The target is a DUF6285 domain-containing protein from Pseudomonadaceae. Its site is mostly helical, mixing hydrophobic side chains with polar and charged ones, and a 64-residue minibinder lays two helices across it.

Target sequence: MNIRPDASELLAIARQTLLSELLPQLPDSLRYKALMVANAVAIAGRECRDGERADAVEAQLLAALLDDSEASLTDARQALCQAIRQGRFDESGSDQDRLFLALSAITQARLSISNPKALGQ

Starting binder: MSESEKKFFLYNMMDKLRLKILKIIEEIEENDEDDEEKKKKFREILKLLIKIYELENEIEKIFQ

Predicted starting complex, target first:
């Protein structure tokens, strides 16, 4: 059940107010810091909207890759790192191919939140 | 450096590493490179991924 404005919408309003009303009134020495805040708010808004789905996508793809489900995403990431360190993905084959596909999807999902311009929208 | 500044720095570092991974993936997909060049690029991807997940773990510790 979404209550309006939701968190993403509130953050968008806050960002717009900062950029439209506050930034023009700030000394030049504070301009970069205000732009950093505005960017962080934009990222937070996308995280509120898409963050759980990106976590679920990564967890699902790691579980399929490892043929096992871990209790948490943190544990799944650690299990993948362990498999990498043990050399599971060092040679051409189905393991490399499966990792390549999973990593492409995981990386794009994360960049769509942190830096969607890098993906060309 | 404040805690907030450290967290944002780590977030930006992970972002840069993800961009490197995506670029290497595109290079592998778009080029008719031999198996040794693809193997070299894939090893680089593995190193970057481990570093991203190490940074994720470091950020999680800071929030704990």

Nothing here was measured: all structures and binding effects are computational predictions.

## Position 11

Y11M leaves the modelled interface about as good as the starting design's. Tyr11, on the binder's first helix, rests against target Ile43 and Ser114, while methionine only grazes Ile43. The ring seems dispensable.

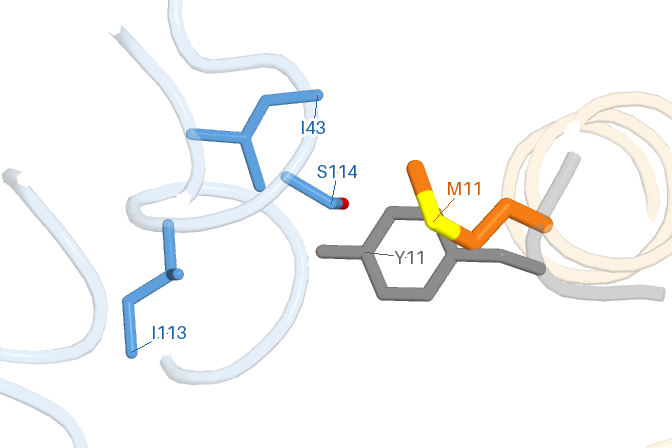
Y11M beside target Ile43, Ile113 and Ser114, with the old side chain gray, the new one orange and target residues blue. In every panel, a dashed line is a polar contact in that particular model; some don't hold up in repeat predictions, and the text doesn't count them.

## Positions 8 and 19

The calculation is indifferent to F8W/L19E. Tryptophan covers target Met36 and Ala40, as phenylalanine does. Glu19 trades leucine's contact with target Leu111 for a hydrogen bond to Asn115 and contact with Ala118, perhaps an even exchange.

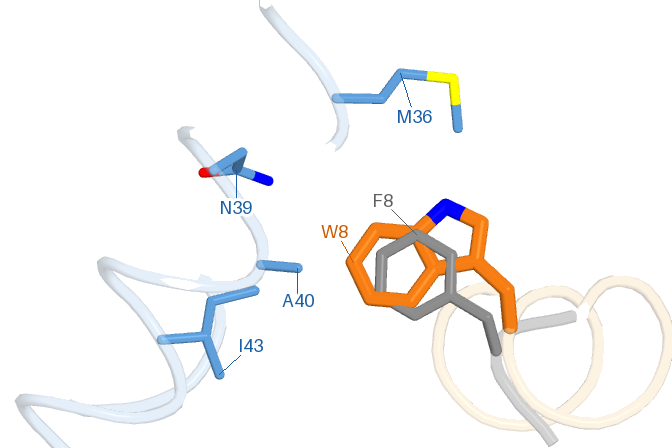
F8W near target Met36, Ala40 and Ile43.

## Positions 25 and 42

With I25S/F42M, predicted stability is essentially unchanged. Both new side chains still touch target Phe100, although Ser25 loses target Ser104 and Met42, on the second helix, loses target Leu99.

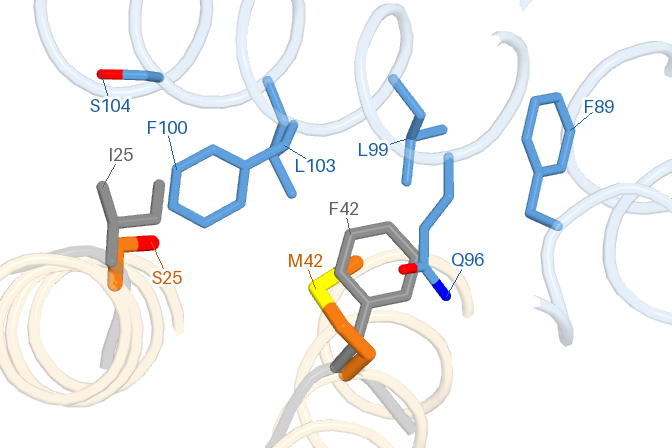
I25S/F42M around target Gln96, Leu99, Phe100 and Ser104.

## Position 56

E56Q is predicted to stabilize the complex. Glutamine still lies against target Arg77 but gives up glutamate's salt bridge, which binder Glu60 now makes instead. Removing a charge one helical turn away may let Glu60 pair more comfortably. Although binder Lys39 loses its salt bridge to target Glu91, this variant becomes the current lead.

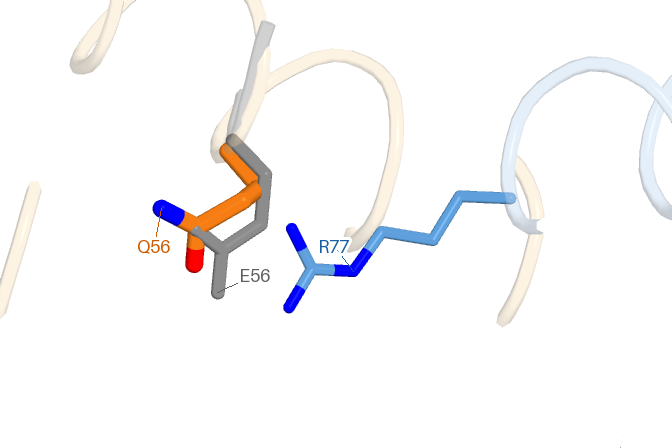
E56Q next to target Arg77.

## Positions 5 and 15

E5W/D15N is neither favored nor disfavored against the current lead. Trp5 reaches target Met36 and Val37, where glutamate only brushes Lys33. Asn15 keeps aspartate's hydrogen bond to target Ser114 but drops the one to Asn115.

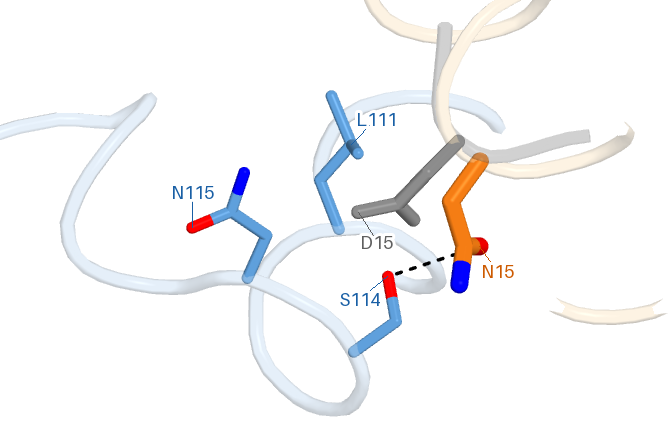
D15N with target Leu111, Ser114 and Asn115.

## Positions 29 and 54

With E29I/E54A, the modelled interface deteriorates. Ile29 hardly reaches target Phe100, which glutamate lies against, and Ala54 forfeits the salt bridge to target Arg85. The second helix also loses contacts with target Cys81, Phe89 and Leu99. The missing salt bridge is a plausible cause, though neither mutation is tested alone.

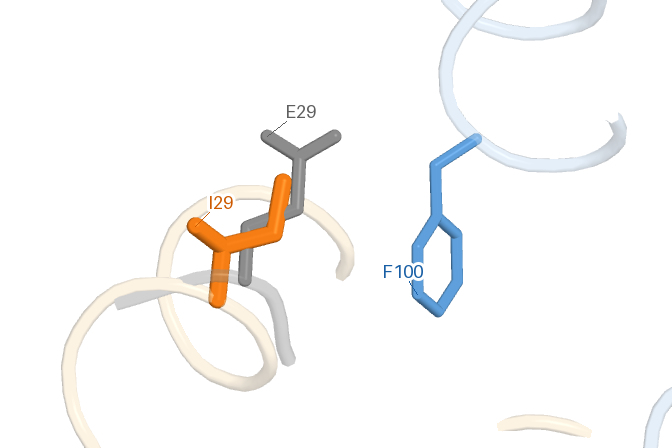
E29I near target Phe100, with the old binder laid onto the new pose.

## Positions 15 and 42

D15T/F42M is favored by the calculation. Threonine gives up aspartate's hydrogen bond to target Asn115, but keeps the one to Ser114 and nestles against that residue. Met42 retains target Gln96 and Phe100 while losing Leu99.

A compact, uncharged group that favors neither contact at the other's expense may suit position 15. Yet Asn15 made similar contacts, and Met42 has already appeared in a neutral pair, so the credit cannot be divided. Both mutations join E56Q in the current lead.

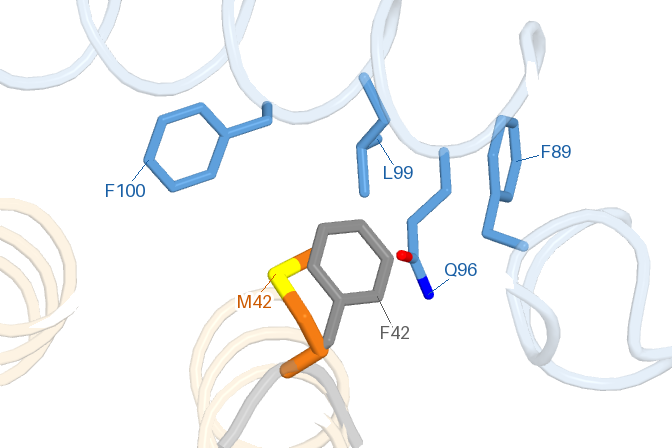
F42M among target Phe89, Gln96, Leu99 and Phe100.

## Positions 18 and 25

R18E/I25L is predicted to destabilize the complex severely. Glu18 replaces arginine's like-charge approach to target Arg110 with a salt bridge, and Leu25 keeps isoleucine's contacts with target Phe100, Leu103 and Ser104.

That looks attractive, but binder Ile21, Glu29 and Met42 lose touch with target Leu103, Phe100 and Gln96, respectively. The helices may sit differently, although the contacts do not explain so large a drop.

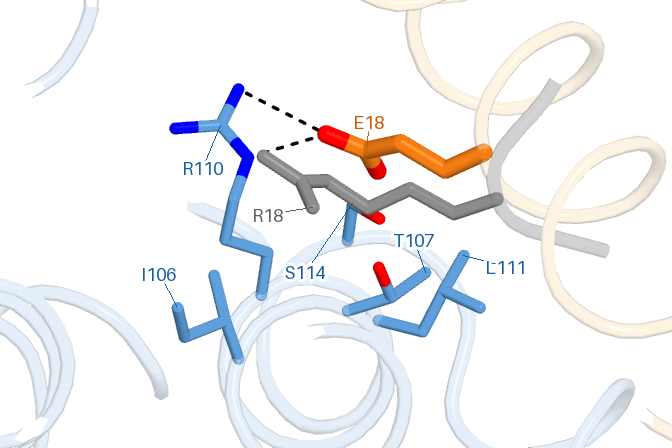
R18E facing target Thr107, Arg110 and Leu111.

## Position 22

L22M has no clear effect on predicted stability. Methionine keeps leucine's contact with target Leu111 and exchanges Leu119 for Thr107 and Gln108. Either hydrophobic side chain appears to fit.

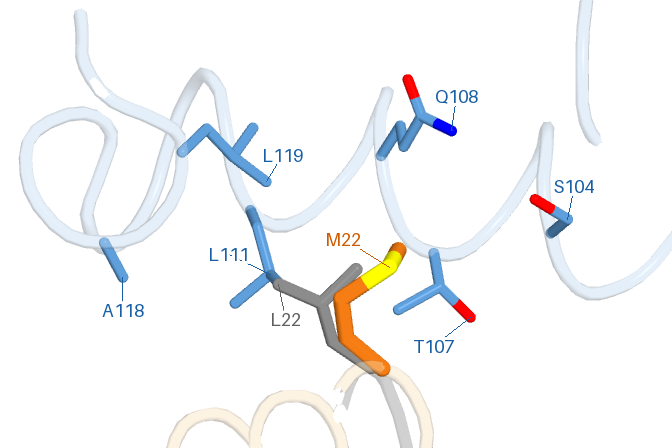
L22M among target Thr107, Gln108, Leu111 and Leu119.

## Positions 19 and 46

The modelled interface holds steady with L19E/L46M. Glu19 again leaves target Leu111 to hydrogen-bond with Asn115. Met46 takes over leucine's place against target Ile84, Phe89 and Leu99, preserving the hydrophobic contact.

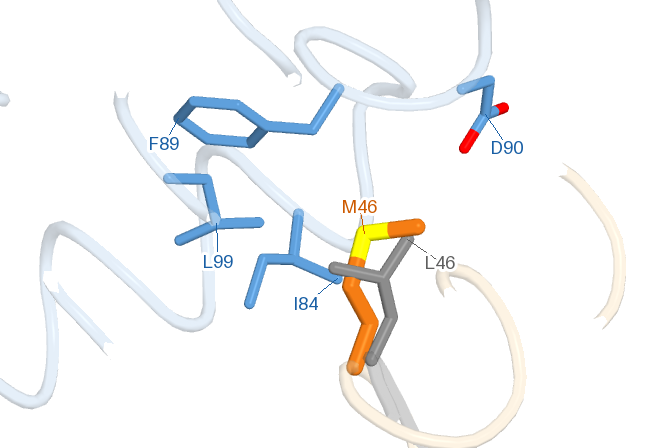
L46M beside target Ile84, Phe89 and Leu99.

## Position 25

I25S alone comes out level with the current lead. Serine keeps target Phe100 but no longer reaches Leu103 or Ser104, suggesting that isoleucine's bulk contributes little here.

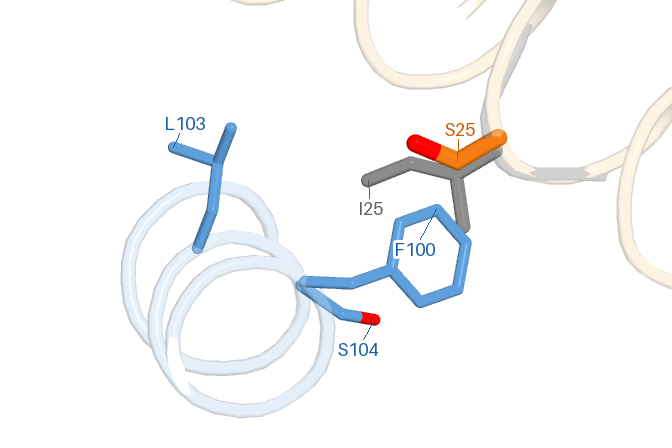
I25S near target Phe100, Leu103 and Ser104.

## Positions 5 and 18

The calculation disfavors E5D/R18Y. The shorter Asp5 falls away from target Met36. Tyr18 keeps target Arg110 and Leu111, adds Thr107 and removes the like-charge pairing. Both variants that replace Arg18 fare worse, hinting that its long, flexible chain is useful, but each carries a second mutation.

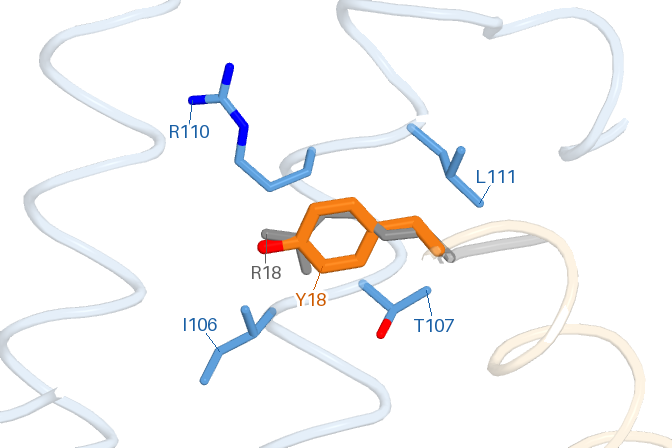
R18Y against target Thr107, Arg110 and Leu111.

## Positions 29 and 49

E29V/L49T makes little difference to the calculation. Valine keeps glutamate's contact with target Phe100, while the shorter Thr49 holds target Ile84 but loses Leu103. Since position 29 can do without its charge, suspicion for the E29I/E54A result leans toward position 54.

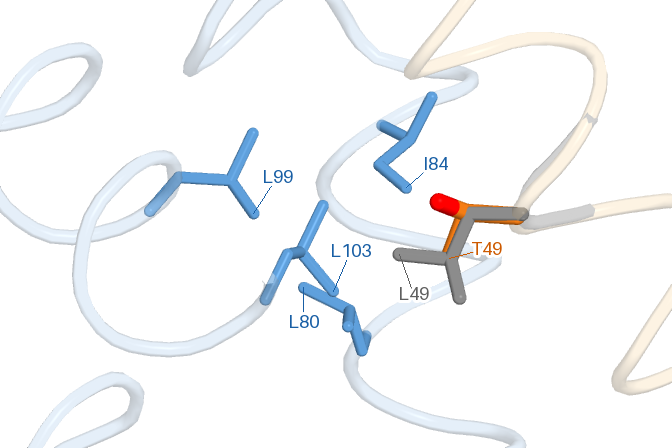
L49T near target Leu80, Ile84 and Leu103.

## Position 46

On its own, L46M leaves predicted stability where it was. Methionine again matches leucine against target Ile84, Phe89 and Leu99. A new salt bridge between binder Lys38 and target Asp97 brings no evident net benefit.

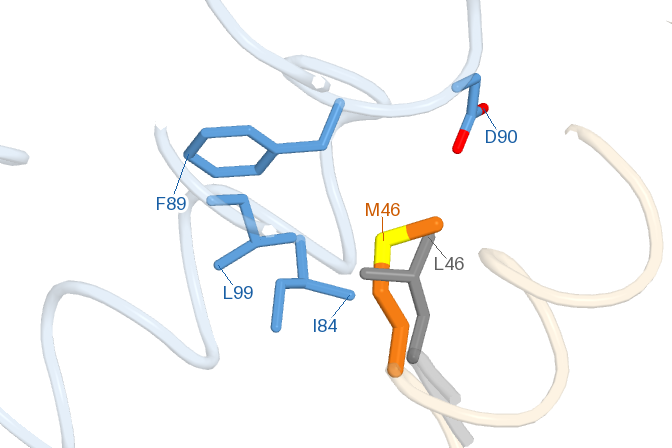
L46M with target Ile84, Phe89 and Leu99.

## Position 19

With L19A, the modelled interface neither improves nor deteriorates. Leucine rests on target Leu111, whereas alanine only skims it and Ala118. Together with the glutamate variants, this suggests a permissive position.

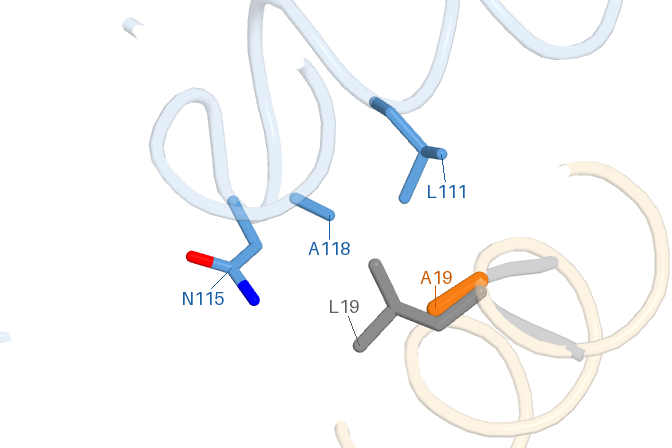
L19A near target Leu111, Asn115 and Ala118.

## Position 33

E33K is neutral in the calculation. Neither glutamate nor lysine in this binder loop makes lasting contact with the target, which probably explains why reversing the charge matters so little.

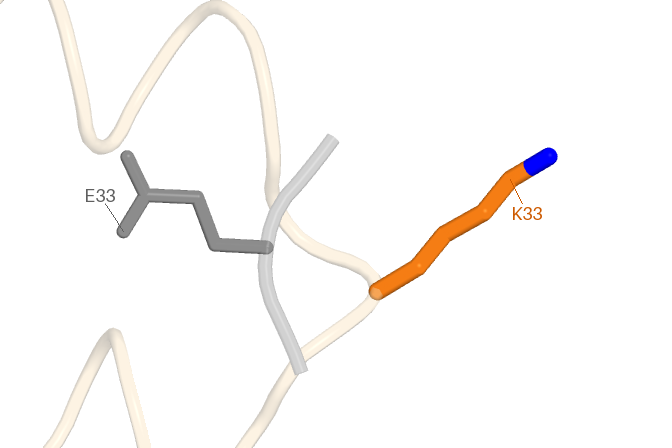
E33K, with the old binder laid onto the new pose and no target residue close enough to draw.

## What the target wants

The best design carries D15T/F42M/E56Q. The calculation favors it strongly over the start, and its interface is predicted with confidence.

Final binder: MSESEKKFFLYNMMTKLRLKILKIIEEIEENDEDDEEKKKKMREILKLLIKIYELQNEIEKIFQ

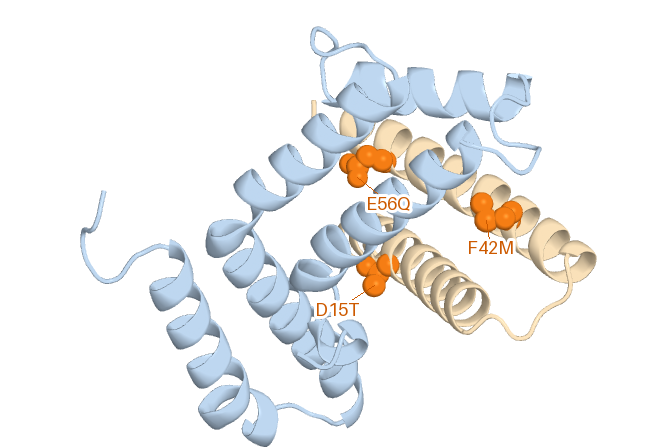
The final complex, with the target pale blue, the binder pale orange and the side chains that differ from the start as orange spheres.

The predictions favor a hydrophobic middle with polar contacts around it. Binder Ile21, Ile28, Met42, Leu46, Leu49 and Ile50 cover the surface around target Ile84, Phe89, Phe100 and Leu103. Binder Phe8 meets target Met36 and Ala40, and Leu22 meets target Leu111. Methionine serves as well as leucine at 22 and 46, while 19 and 25 accept much smaller side chains.

Among the polar positions, the clearest predicted preference is neutral glutamine at 56, with binder Glu60 pairing with target Arg77. Thr15, hydrogen-bonded to target Ser114, is favored together with Met42. Binder Tyr53 hydrogen-bonds to target Glu58 in the final model, though it is never varied.

The predictions also lean toward keeping binder Glu54 opposite target Arg85, and Arg18 despite neighboring target Arg110. The combinations to avoid are E29I/E54A, E5D/R18Y and especially R18E/I25L, where a new salt bridge accompanies a much poorer modelled interface.